The target is a MaoC-like domain-containing protein from Hyphomicrobiales, possibly a single domain of it, with this sequence: MSGAQTDLPVWVFDDFSPGQPLGNFAITLDDAHLDNWTAIYGERKSNESVPAGMLVAAMMEAYLNAAQPRPPGNIHASQKLVFGRSVKAGDKLEAQVSCLSKERRKERGWVTFGVVLSVEGQDVLNGEIRTIWAR

The starting design is an 81-residue minibinder: MIVIEADFFTDLDAVGKALKLLKKGPKKPDEKAVEVKIKIKDSEDSLKVRIELKPKKKKKNSALIYLVLFALISKILDAYQ

Structure prediction before any mutation:
């Protein structure tokens, strides 16, 4: 029988290059997603806009879809989020994922990823995800 | 303009677990299991919020950190209006 997790080589620190595009992903946040949100967190302040937390979750999902497979033990150190226009249920989100920078510091491999969420070319959320890459 | 900086130092695999929980619509997360610190800096044209999240127990499922973060960010943005 094959191994448990992966037969593909994992992404390691040396595989990343600053400025490298890592993928584009389409995302739709529909009424089913909003129903699940309400089941967890209760009534929303407004039914017109997708909650900002759902946008952050979508950003992180896009990030996870990039650079697969990953080694175990990667650390999510921090993230910076800048919010733009609002999003309605059913809007077609596009996510662009890239490596922004990397730096070896004190024997640790720091990699910063960027995610730009947009609707019709207009920025919804710009995220910077700072990680320590396990390998 | 709203800028949020969040600090974690968590296992990145916990993100995937949190996203699965969000898609299933579980009942309210146990927020008492997550330690939260918030600092707000108000300036002329922007609101800068710094959030620090930690699990209270070392080996507890860190996915709760992200579920708490998503709610907190939503509350912050709703309140800024």
């Amino acid at each position: 029988m094959s191994g448990a997790q992966t037969d593909l080589p994992v992404w390691v620190f040396d595989d990343f290059s600053p400025g490298q595009p890592l993928g584009n992903f389409a995302i739709t946040l529909d009424d089913a997603h909003l129903d699940n949100w309400t089941a967890i967190y209760g009534e929303r302040k407004s039914n017109e806009s997708v909650p900002a937390g759902m946008l952050v979750a979508a950003m992180m999902e896009a990030y996870l879809n990039a650079a697969q497979p990953r080694p175990p033990g990667n650390i999510h150190a921090s993230q910076k989020l800048v919010f733009g226009r609002s999003v309605k249920a059913g809007d077609k989100l596009e996510a662009q994922v890239s490596c922004l920078s990397k730096e070896r510091r004190k024997e640790r491999g720091w990699v910063t990823f960027g995610v730009v969420l947009s609707v019709e070319g207009q920025d919804v959320l710009n995220g910077e995800i700072r990680t320590i890459w396990a390998r | 303009m709203i800028v949020i900086e969040a600090d974690f130092f968590t296992d990145l695999d916990a993100v995937g677990k949190a996203l699965k929980l969000l898609k299933k619509g579980p009942k309210k997360p146990d927020e008492k299991a997550v330690e939260v610190k918030i600092k707000i800096k108000d300036s002329e044209d922007s609101l800068k919020v710094r959030i620090e999240l930690k699990p209270k127990k070392k080996k507890k499922n860190s996915a709760l950190i992200y579920l708490v973060l998503f709610a907190l960010i939503s509350k912050i943005l709703d309140a800024y209006q």

The site combines a strand edge with a neighbouring helical surface. The binder's first dozen residues run along the target from N74 to F83, pairing with it through backbone hydrogen bonds. Two binder helices cover the adjacent surface, which includes the target's W37, Y41, V56, A57, M60 and L64, with the charged E61 nearby. All structures and binding outcomes described here are computed, and none has been measured. Each variant is made from the current lead, the best design up to that point, and is compared with it.

## Position 12

The first variant swaps L to E at position 12, in the binder's first helix, and predicted binding is improved. The original leucine rests against the target's Y63, N74 and H76 and makes a backbone hydrogen bond with N74. Glutamate keeps that bond and still lies against Y63 and N74, but it also hydrogen-bonds to both, reaches L64 and forms a salt bridge with R70. The target's H76 is now touched by the binder's V15.

The likely explanation is that this corner of the site offers polar partners that leucine cannot use, whereas glutamate supplies both a short hydrocarbon stem and a charged tip. The variant becomes the current lead.

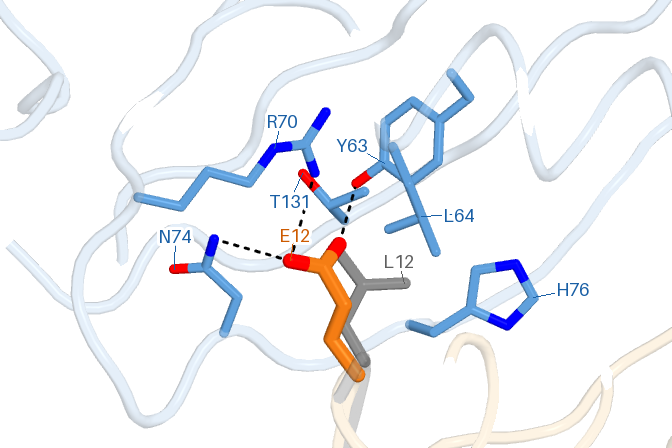
L to E at position 12, with the old side chain in gray, the new one in orange and target residues, including Y63, R70 and N74, in blue. Only one of the repeated predictions is pictured each time, with dashes for its possible hydrogen bonds; the text follows the consensus of the predictions, so the two can differ.

## Position 61

Swapping N to A at position 61, in the binder's second helix, leaves predicted binding unchanged. Neither side chain has a lasting contact with the target, so alanine's general preference for helices brings no evident benefit. Elsewhere, the binder's P26 loses its contact with the target's I40 at no apparent cost. The swap is not kept.

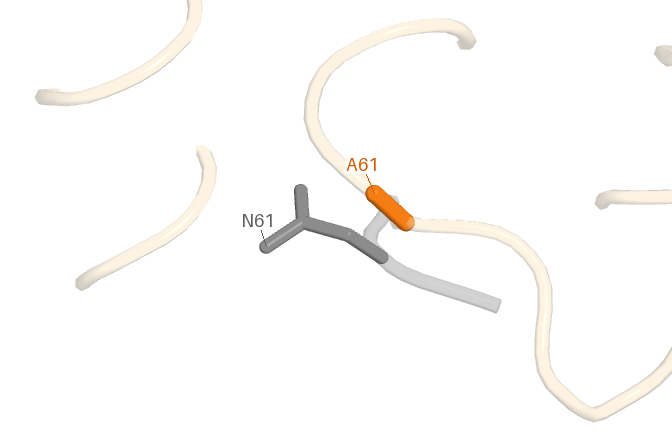
N to A at position 61, with no target residue near enough to be drawn.

## Positions 3 and 9

With V to Y at position 3 and F to M at position 9, predicted binding is about the same. Both positions lie in the binder's strands. Tyrosine keeps valine's contact with the target's V82 but gives up K80. Methionine trades phenylalanine's contact with the target's W110 for one with I75, while retaining A77 and the backbone bonds to H76 and A77. The strand pairing survives, which may matter more than exactly where these side chains rest. Neither swap is carried forward.

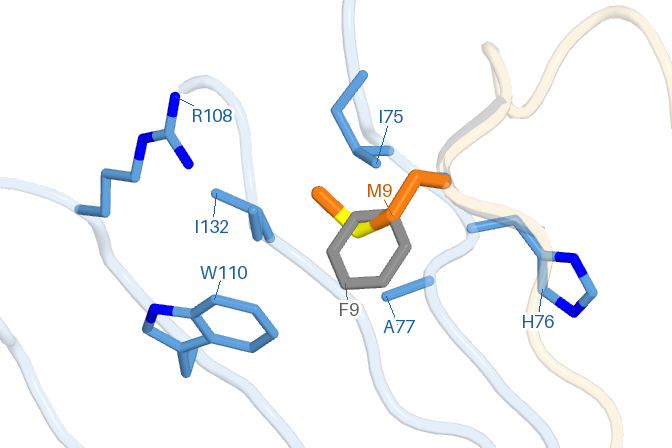
F to M at position 9, near the target's I75, H76, A77 and W110.

## Positions 8 and 71

This variant combines F to L at position 8 with A to E at position 71, and is expected to bind about as well as the current lead. In the loop between the binder's strands, F8 spreads over the target from H76 to Q79. The smaller leucine lies against H76 alone but preserves the backbone bond to A77. On the second helix, glutamate meets the target's Y41 as alanine does, although the binder's P29 loses touch with that ring. The broad aromatic contact seems dispensable, at least in this combination, and the lead stays as it is.

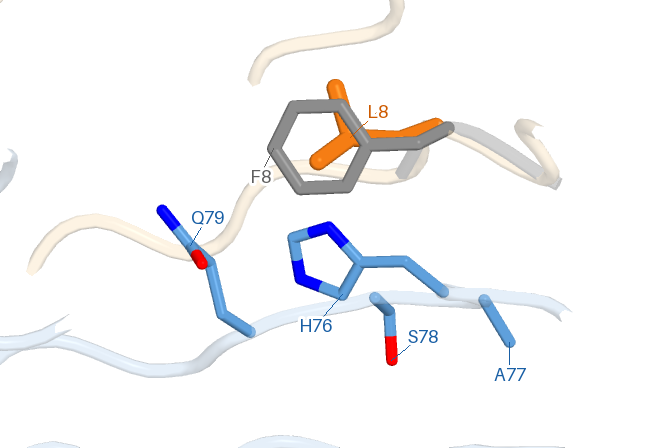
F to L at position 8, beside the target's H76, A77, S78 and Q79.

## Position 15

Changing V to W at position 15, in the first helix, gives what is expected to be a weaker binder. Valine sits against the target's M60, L64 and H76. Tryptophan retains these, extends to Y63, Q79 and I129, and hydrogen-bonds to H76.

Its neighbours rearrange, however. The binder's Y66 loses both its packing and its hydrogen bond with H76, and the binder's E12 picks up H76 while ceasing to pack against Y63. The large ring probably crowds a space that valine already fills well, so a longer reach need not mean a better fit. Valine stays.

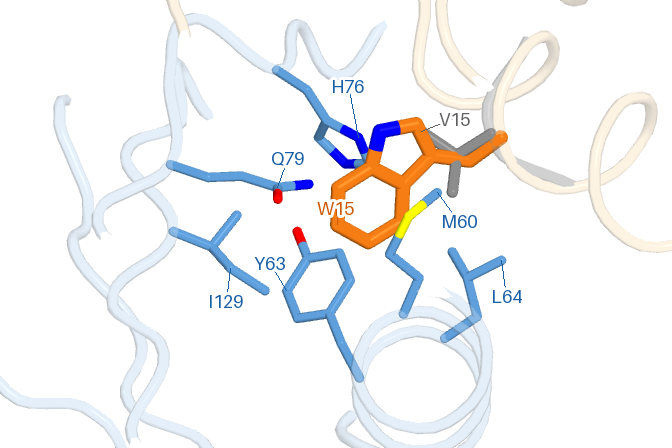
V to W at position 15, among the target's M60, Y63, L64, H76, Q79 and I129.

## Position 3

Predicted binding does not shift with V to T at position 3. Threonine has nearly the shape of valine, and its branching near the backbone suits a strand equally well. It touches the same target residues, K80 and V82, and its hydroxyl finds no new partner there. The swap is set aside.

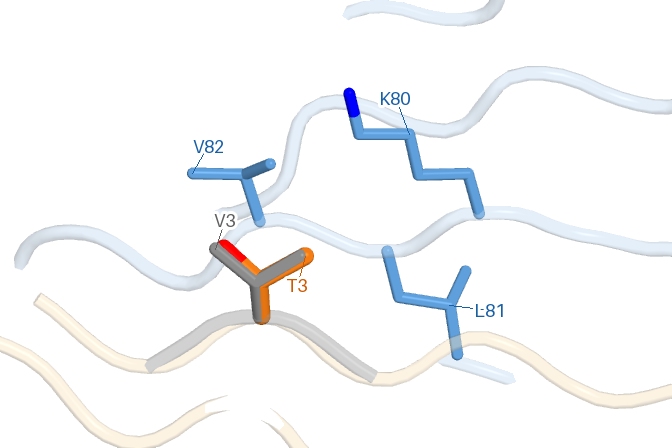
V to T at position 3, alongside the target's K80, L81 and V82.

## Positions 10 and 26

Swapping T to N at position 10 and P to I at position 26 improves predicted binding. At position 10, in the binder's second strand, asparagine makes the same backbone bond to the target's H76 as threonine. At position 26, in the loop after the first helix, proline rests on the target's I40, whereas isoleucine only grazes it.

These contacts do not explain the gain. The swaps might ease the binder's own backbone into its bound shape, but that is conjecture, and neither can be credited separately. Both are carried forward in the new current lead.

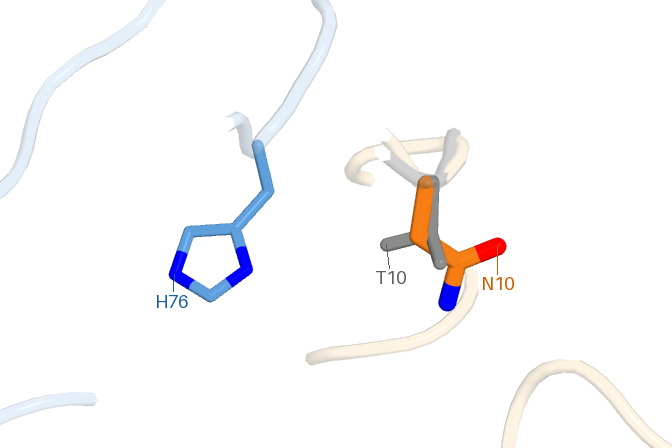
T to N at position 10, next to the target's H76.

## Position 74

Predicted binding is reduced by S to F at position 74, in the binder's second helix. Serine hydrogen-bonds to the backbone of the target's G53, an interaction suited to a small side chain at close range. Phenylalanine cannot make that bond and instead lies against the target's W37, Y41, R44 and P51. Further packing appears at the binder's I2, I4 and L19, yet it does not compensate. The lost bond, the added bulk or both are plausible causes, and serine is retained.

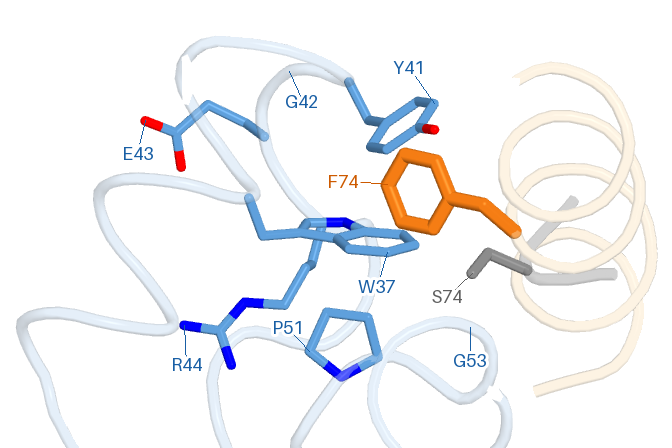
S to F at position 74, near the target's W37, Y41, R44, P51 and G53.

## Positions 74 and 77

Pairing S to T at position 74 with L to V at position 77 leaves predicted binding unchanged. Threonine preserves the hydrogen bond to the target's G53 and adds contact with W37 and P51. One helical turn along, valine touches the target's A52 and F83, as leucine does. Set beside the phenylalanine result, this suggests that position 74 accepts a little extra volume when the hydroxyl remains. The current lead takes neither swap.

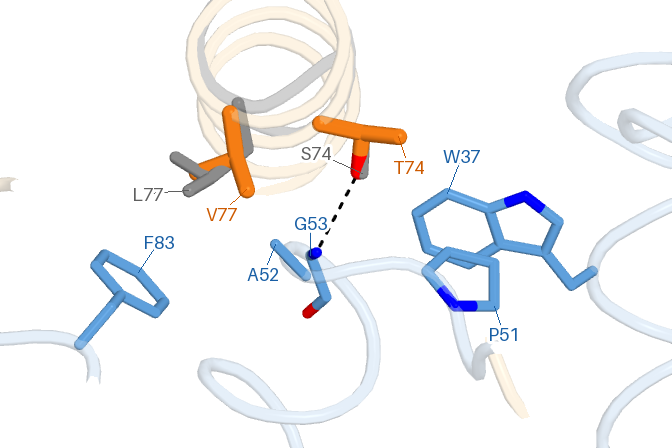
S to T at position 74 and L to V at position 77, with the target's W37, P51, A52, G53 and F83.

## Positions 9 and 19

The variant with F to T at position 9 and L to M at position 19 is expected to be a much weaker binder. No reliable bound arrangement emerges, so only the old contacts can be read. The binder's F9 pairs with the target's H76 and A77 and rests on A77 and W110, while L19, in the first helix, lies against the target's A57 and E61.

Methionine was tolerated at position 9, so threonine may be too small or too polar there. The flexible methionine at position 19 could equally be responsible, and the two effects cannot be separated. Both swaps are dropped.

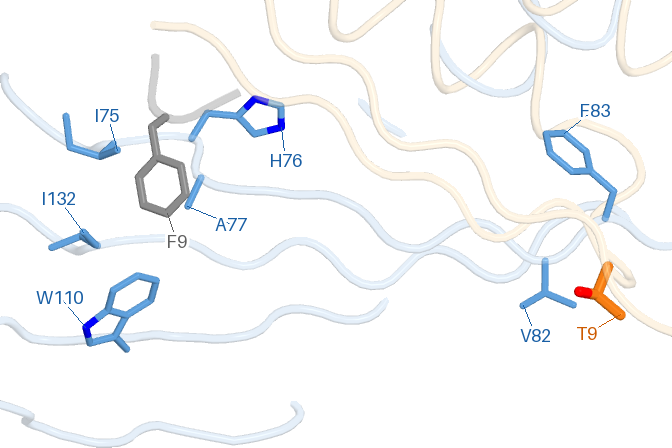
F to T at position 9, laid onto the earlier design's pose, near the target's I75, H76, A77 and W110.

## Position 77

Trimming L to A at position 77 has no clear effect on predicted binding. Leucine covers the target's A52 and F83, while alanine merely brushes A52. Meanwhile the binder's I2 gains contact with the target's F83, and its I4 with L81. Either the strand makes up for the loss or this part of the helix contributes little. Leucine remains in the lead.

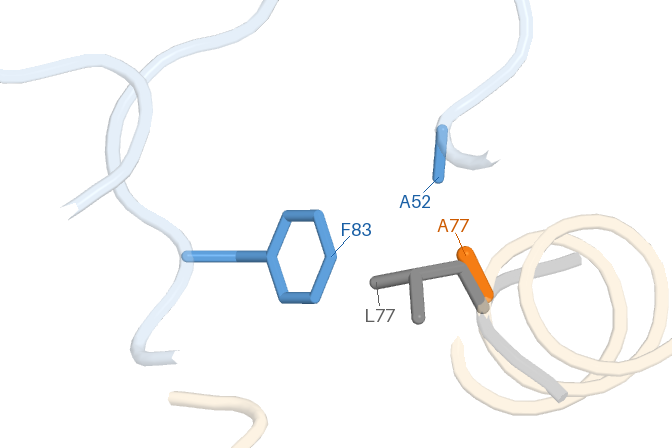
L to A at position 77, facing the target's A52 and F83.

## Positions 3 and 7

Predicted binding holds level with V to K at position 3 and D to Y at position 7, both in the first strand. Lysine gives up valine's packing against the target's K80 and V82, and only skims L81 and V82. Tyrosine settles on the target's S78, which aspartate scarcely reaches. A loss and a gain may cancel, although the other swaps at position 3 suggest that its side chain matters little. Neither change is kept.

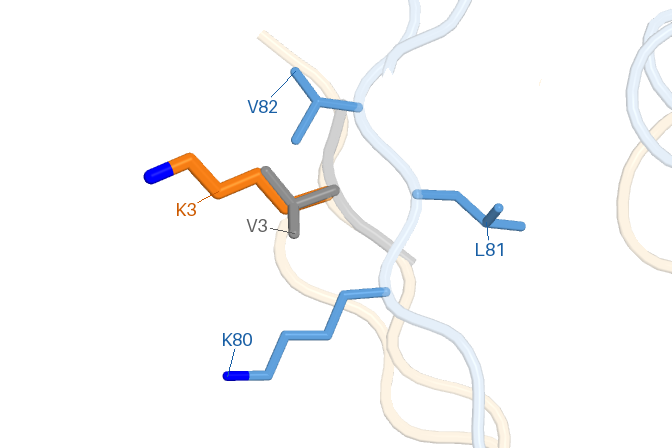
V to K at position 3, by the target's K80, L81 and V82.

## Position 1

Predicted binding is sharply reduced by M to F at position 1. Methionine, at the start of the binder's first strand, lies against the target's V82. With phenylalanine the complex cannot be modelled with confidence. A rigid ring may fit poorly where a flexible chain can adapt, but so modest a contact does not account for so large an effect. Methionine stays.

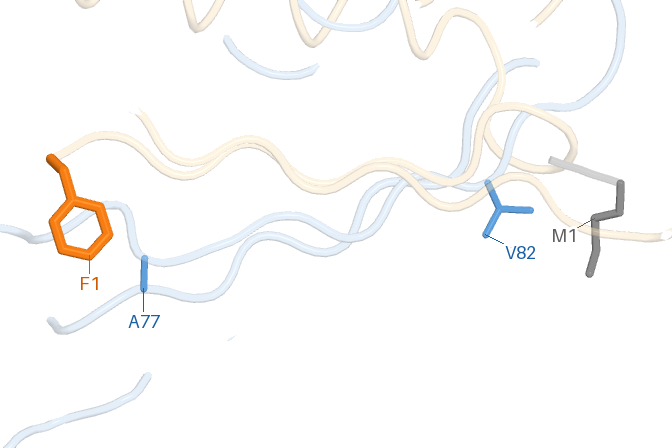
M to F at position 1, laid onto the earlier design's pose, with the target's A77 and V82.

## Position 27

Swapping K to L at position 27 makes no appreciable difference to predicted binding. This binder loop residue has only a glancing contact with the target's I40, before and after. Leucine would suit that hydrophobic partner chemically, but it seems too distant to benefit. The lead keeps lysine.

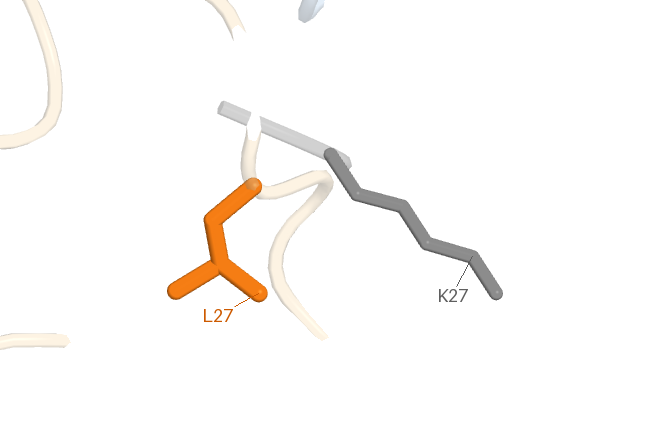
K to L at position 27, with no target residue within drawing range.

## Position 24

With K to H at position 24, predicted binding is again unchanged. The position is at the end of the binder's first helix, and both side chains hardly reach the target's N36. Neither lysine's charge nor histidine's ring appears to have much to engage, and the swap is not adopted.

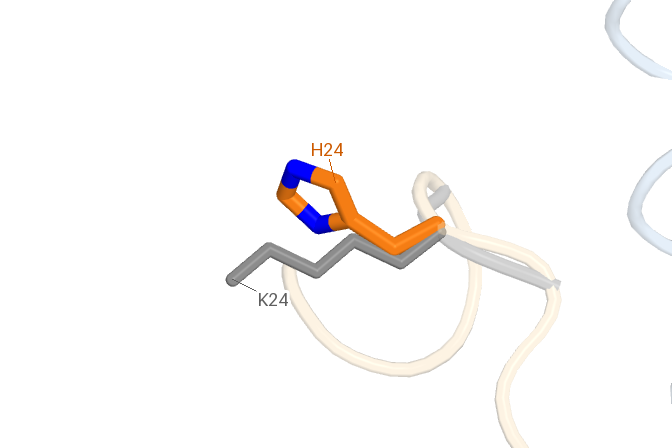
K to H at position 24, with no target residue close enough to show.

## Position 77 with isoleucine

The variant carrying L to I at position 77 is expected to match the current lead. Isoleucine touches the same target residues, A52 and F83. Together with the valine and alanine results, this implies that the patch is indifferent to the exact size and branching of an aliphatic side chain. The lead is unaltered.

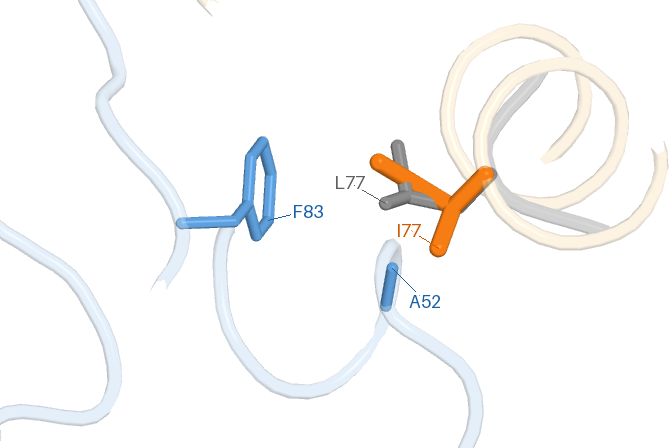
L to I at position 77, against the target's A52 and F83.

## Position 3 with leucine

Changing V to L at position 3 leaves predicted binding where it is. Leucine keeps the contact with the target's K80 and loses V82, while the binder's I4 gains contact with the target's L81. Aromatic, polar, charged and aliphatic residues have now all been tolerated here, consistent with a strand held chiefly through its backbone. Valine is retained.

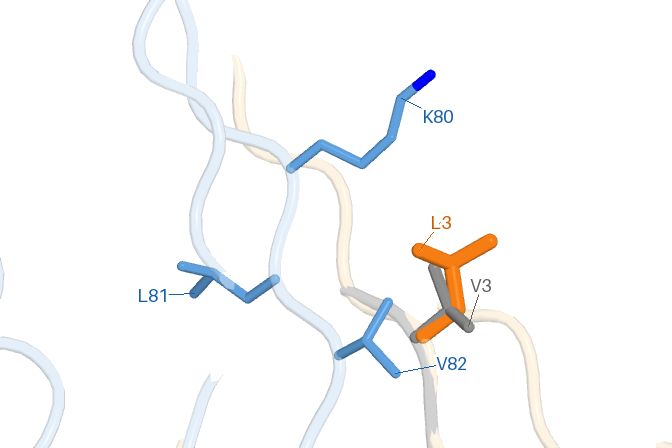
V to L at position 3, near the target's K80, L81 and V82.

## Position 5

Shortening E to D at position 5 greatly reduces predicted binding. Glutamate, in the binder's first strand, lies along the target's K80, and the aspartate variant yields no dependable model of the complex. Because the charge is conserved, length or backbone preference is the likelier cause. Aspartate has less hydrocarbon to lay against lysine and is generally a poor strand former, which could unsettle the pairing made by the binder's I4 and A6. The swap is discarded.

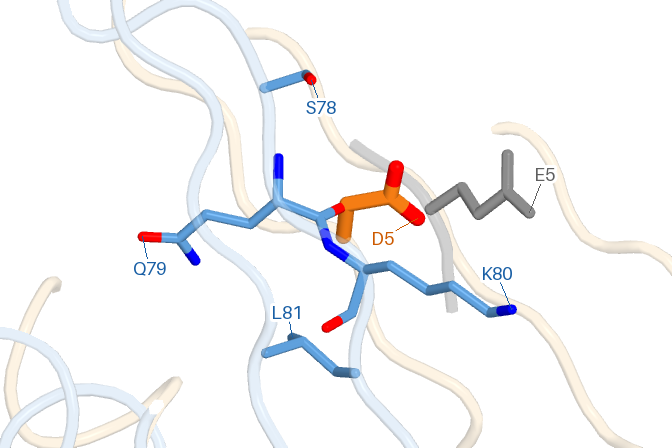
E to D at position 5, laid onto the earlier design's pose, beside the target's S78, Q79, K80 and L81.

## Position 21

Swapping L to A at position 21, in the first helix, is expected to give a far weaker binder, with no convincing placement on the target. Leucine makes only marginal contact with the target's I40, so the interface does not explain the result. It may instead support the binder's own fold, where alanine would leave a cavity. The lead keeps leucine.

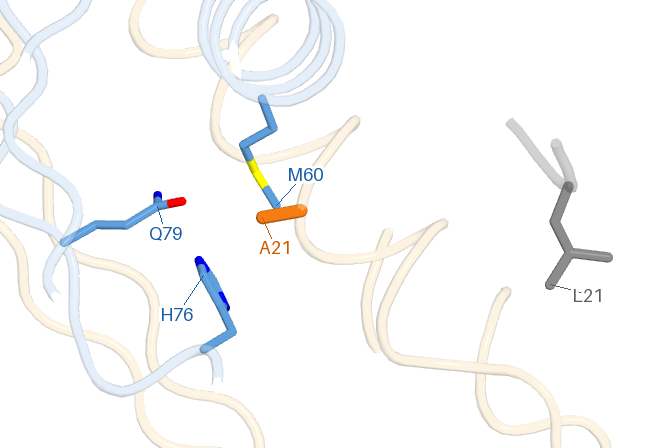
L to A at position 21, laid onto the earlier design's pose, with the target's M60, H76 and Q79.

## The resulting design

The best design overall carries L to E at position 12, T to N at position 10 and P to I at position 26. Its interface is modelled with confidence, and its predicted binding is greatly improved over the starting design.

Its sequence is: MIVIEADFFNDEDAVGKALKLLKKGIKKPDEKAVEVKIKIKDSEDSLKVRIELKPKKKKKNSALIYLVLFALISKILDAYQ

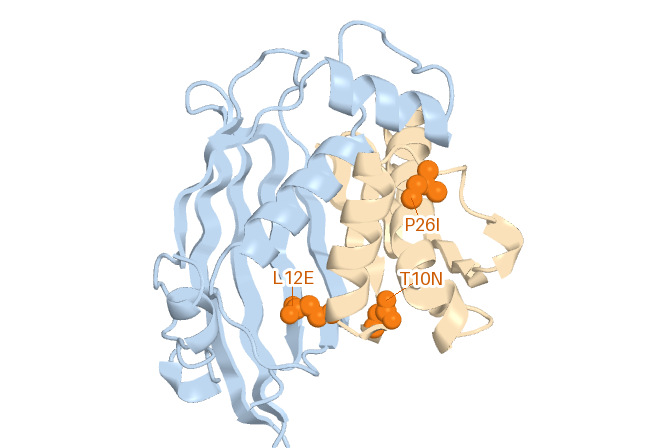
The whole final complex, with the target in pale blue, the binder in pale orange and the side chains that differ from the start as orange spheres.

## What the target wants from a binder

The predictions favor a binder that pairs its backbone with the target from N74 to F83 and covers the adjoining helices with closely fitted side chains. Along the strands, they favor keeping methionine at binder position 1, glutamate at position 5 and, less certainly, a sizeable hydrophobic residue at position 9. The clearest single gain is glutamate at position 12, which engages the target's Y63, R70 and N74. Asparagine at position 10 and isoleucine at position 26 are favored as a pair.

On the binder's helices, position 15 suits a compact hydrophobic residue against the target's M60, L64 and H76, and position 74 suits a small hydroxyl-bearing one that can bond to the target's G53. The binder's Y66, F70 and I73 form much of the remaining modelled interface, although no variant tests them. Positions 3 and 77 accept every replacement tried, and the swaps at 24, 27 and 61 offer nothing.

The predictions argue against large aromatic rings at binder positions 1, 15 and 74, against shortening the side chains at 5 and 21, and against combining threonine at 9 with methionine at 19. Throughout, they favor chemistry matched to the local surface over simply touching more of the target.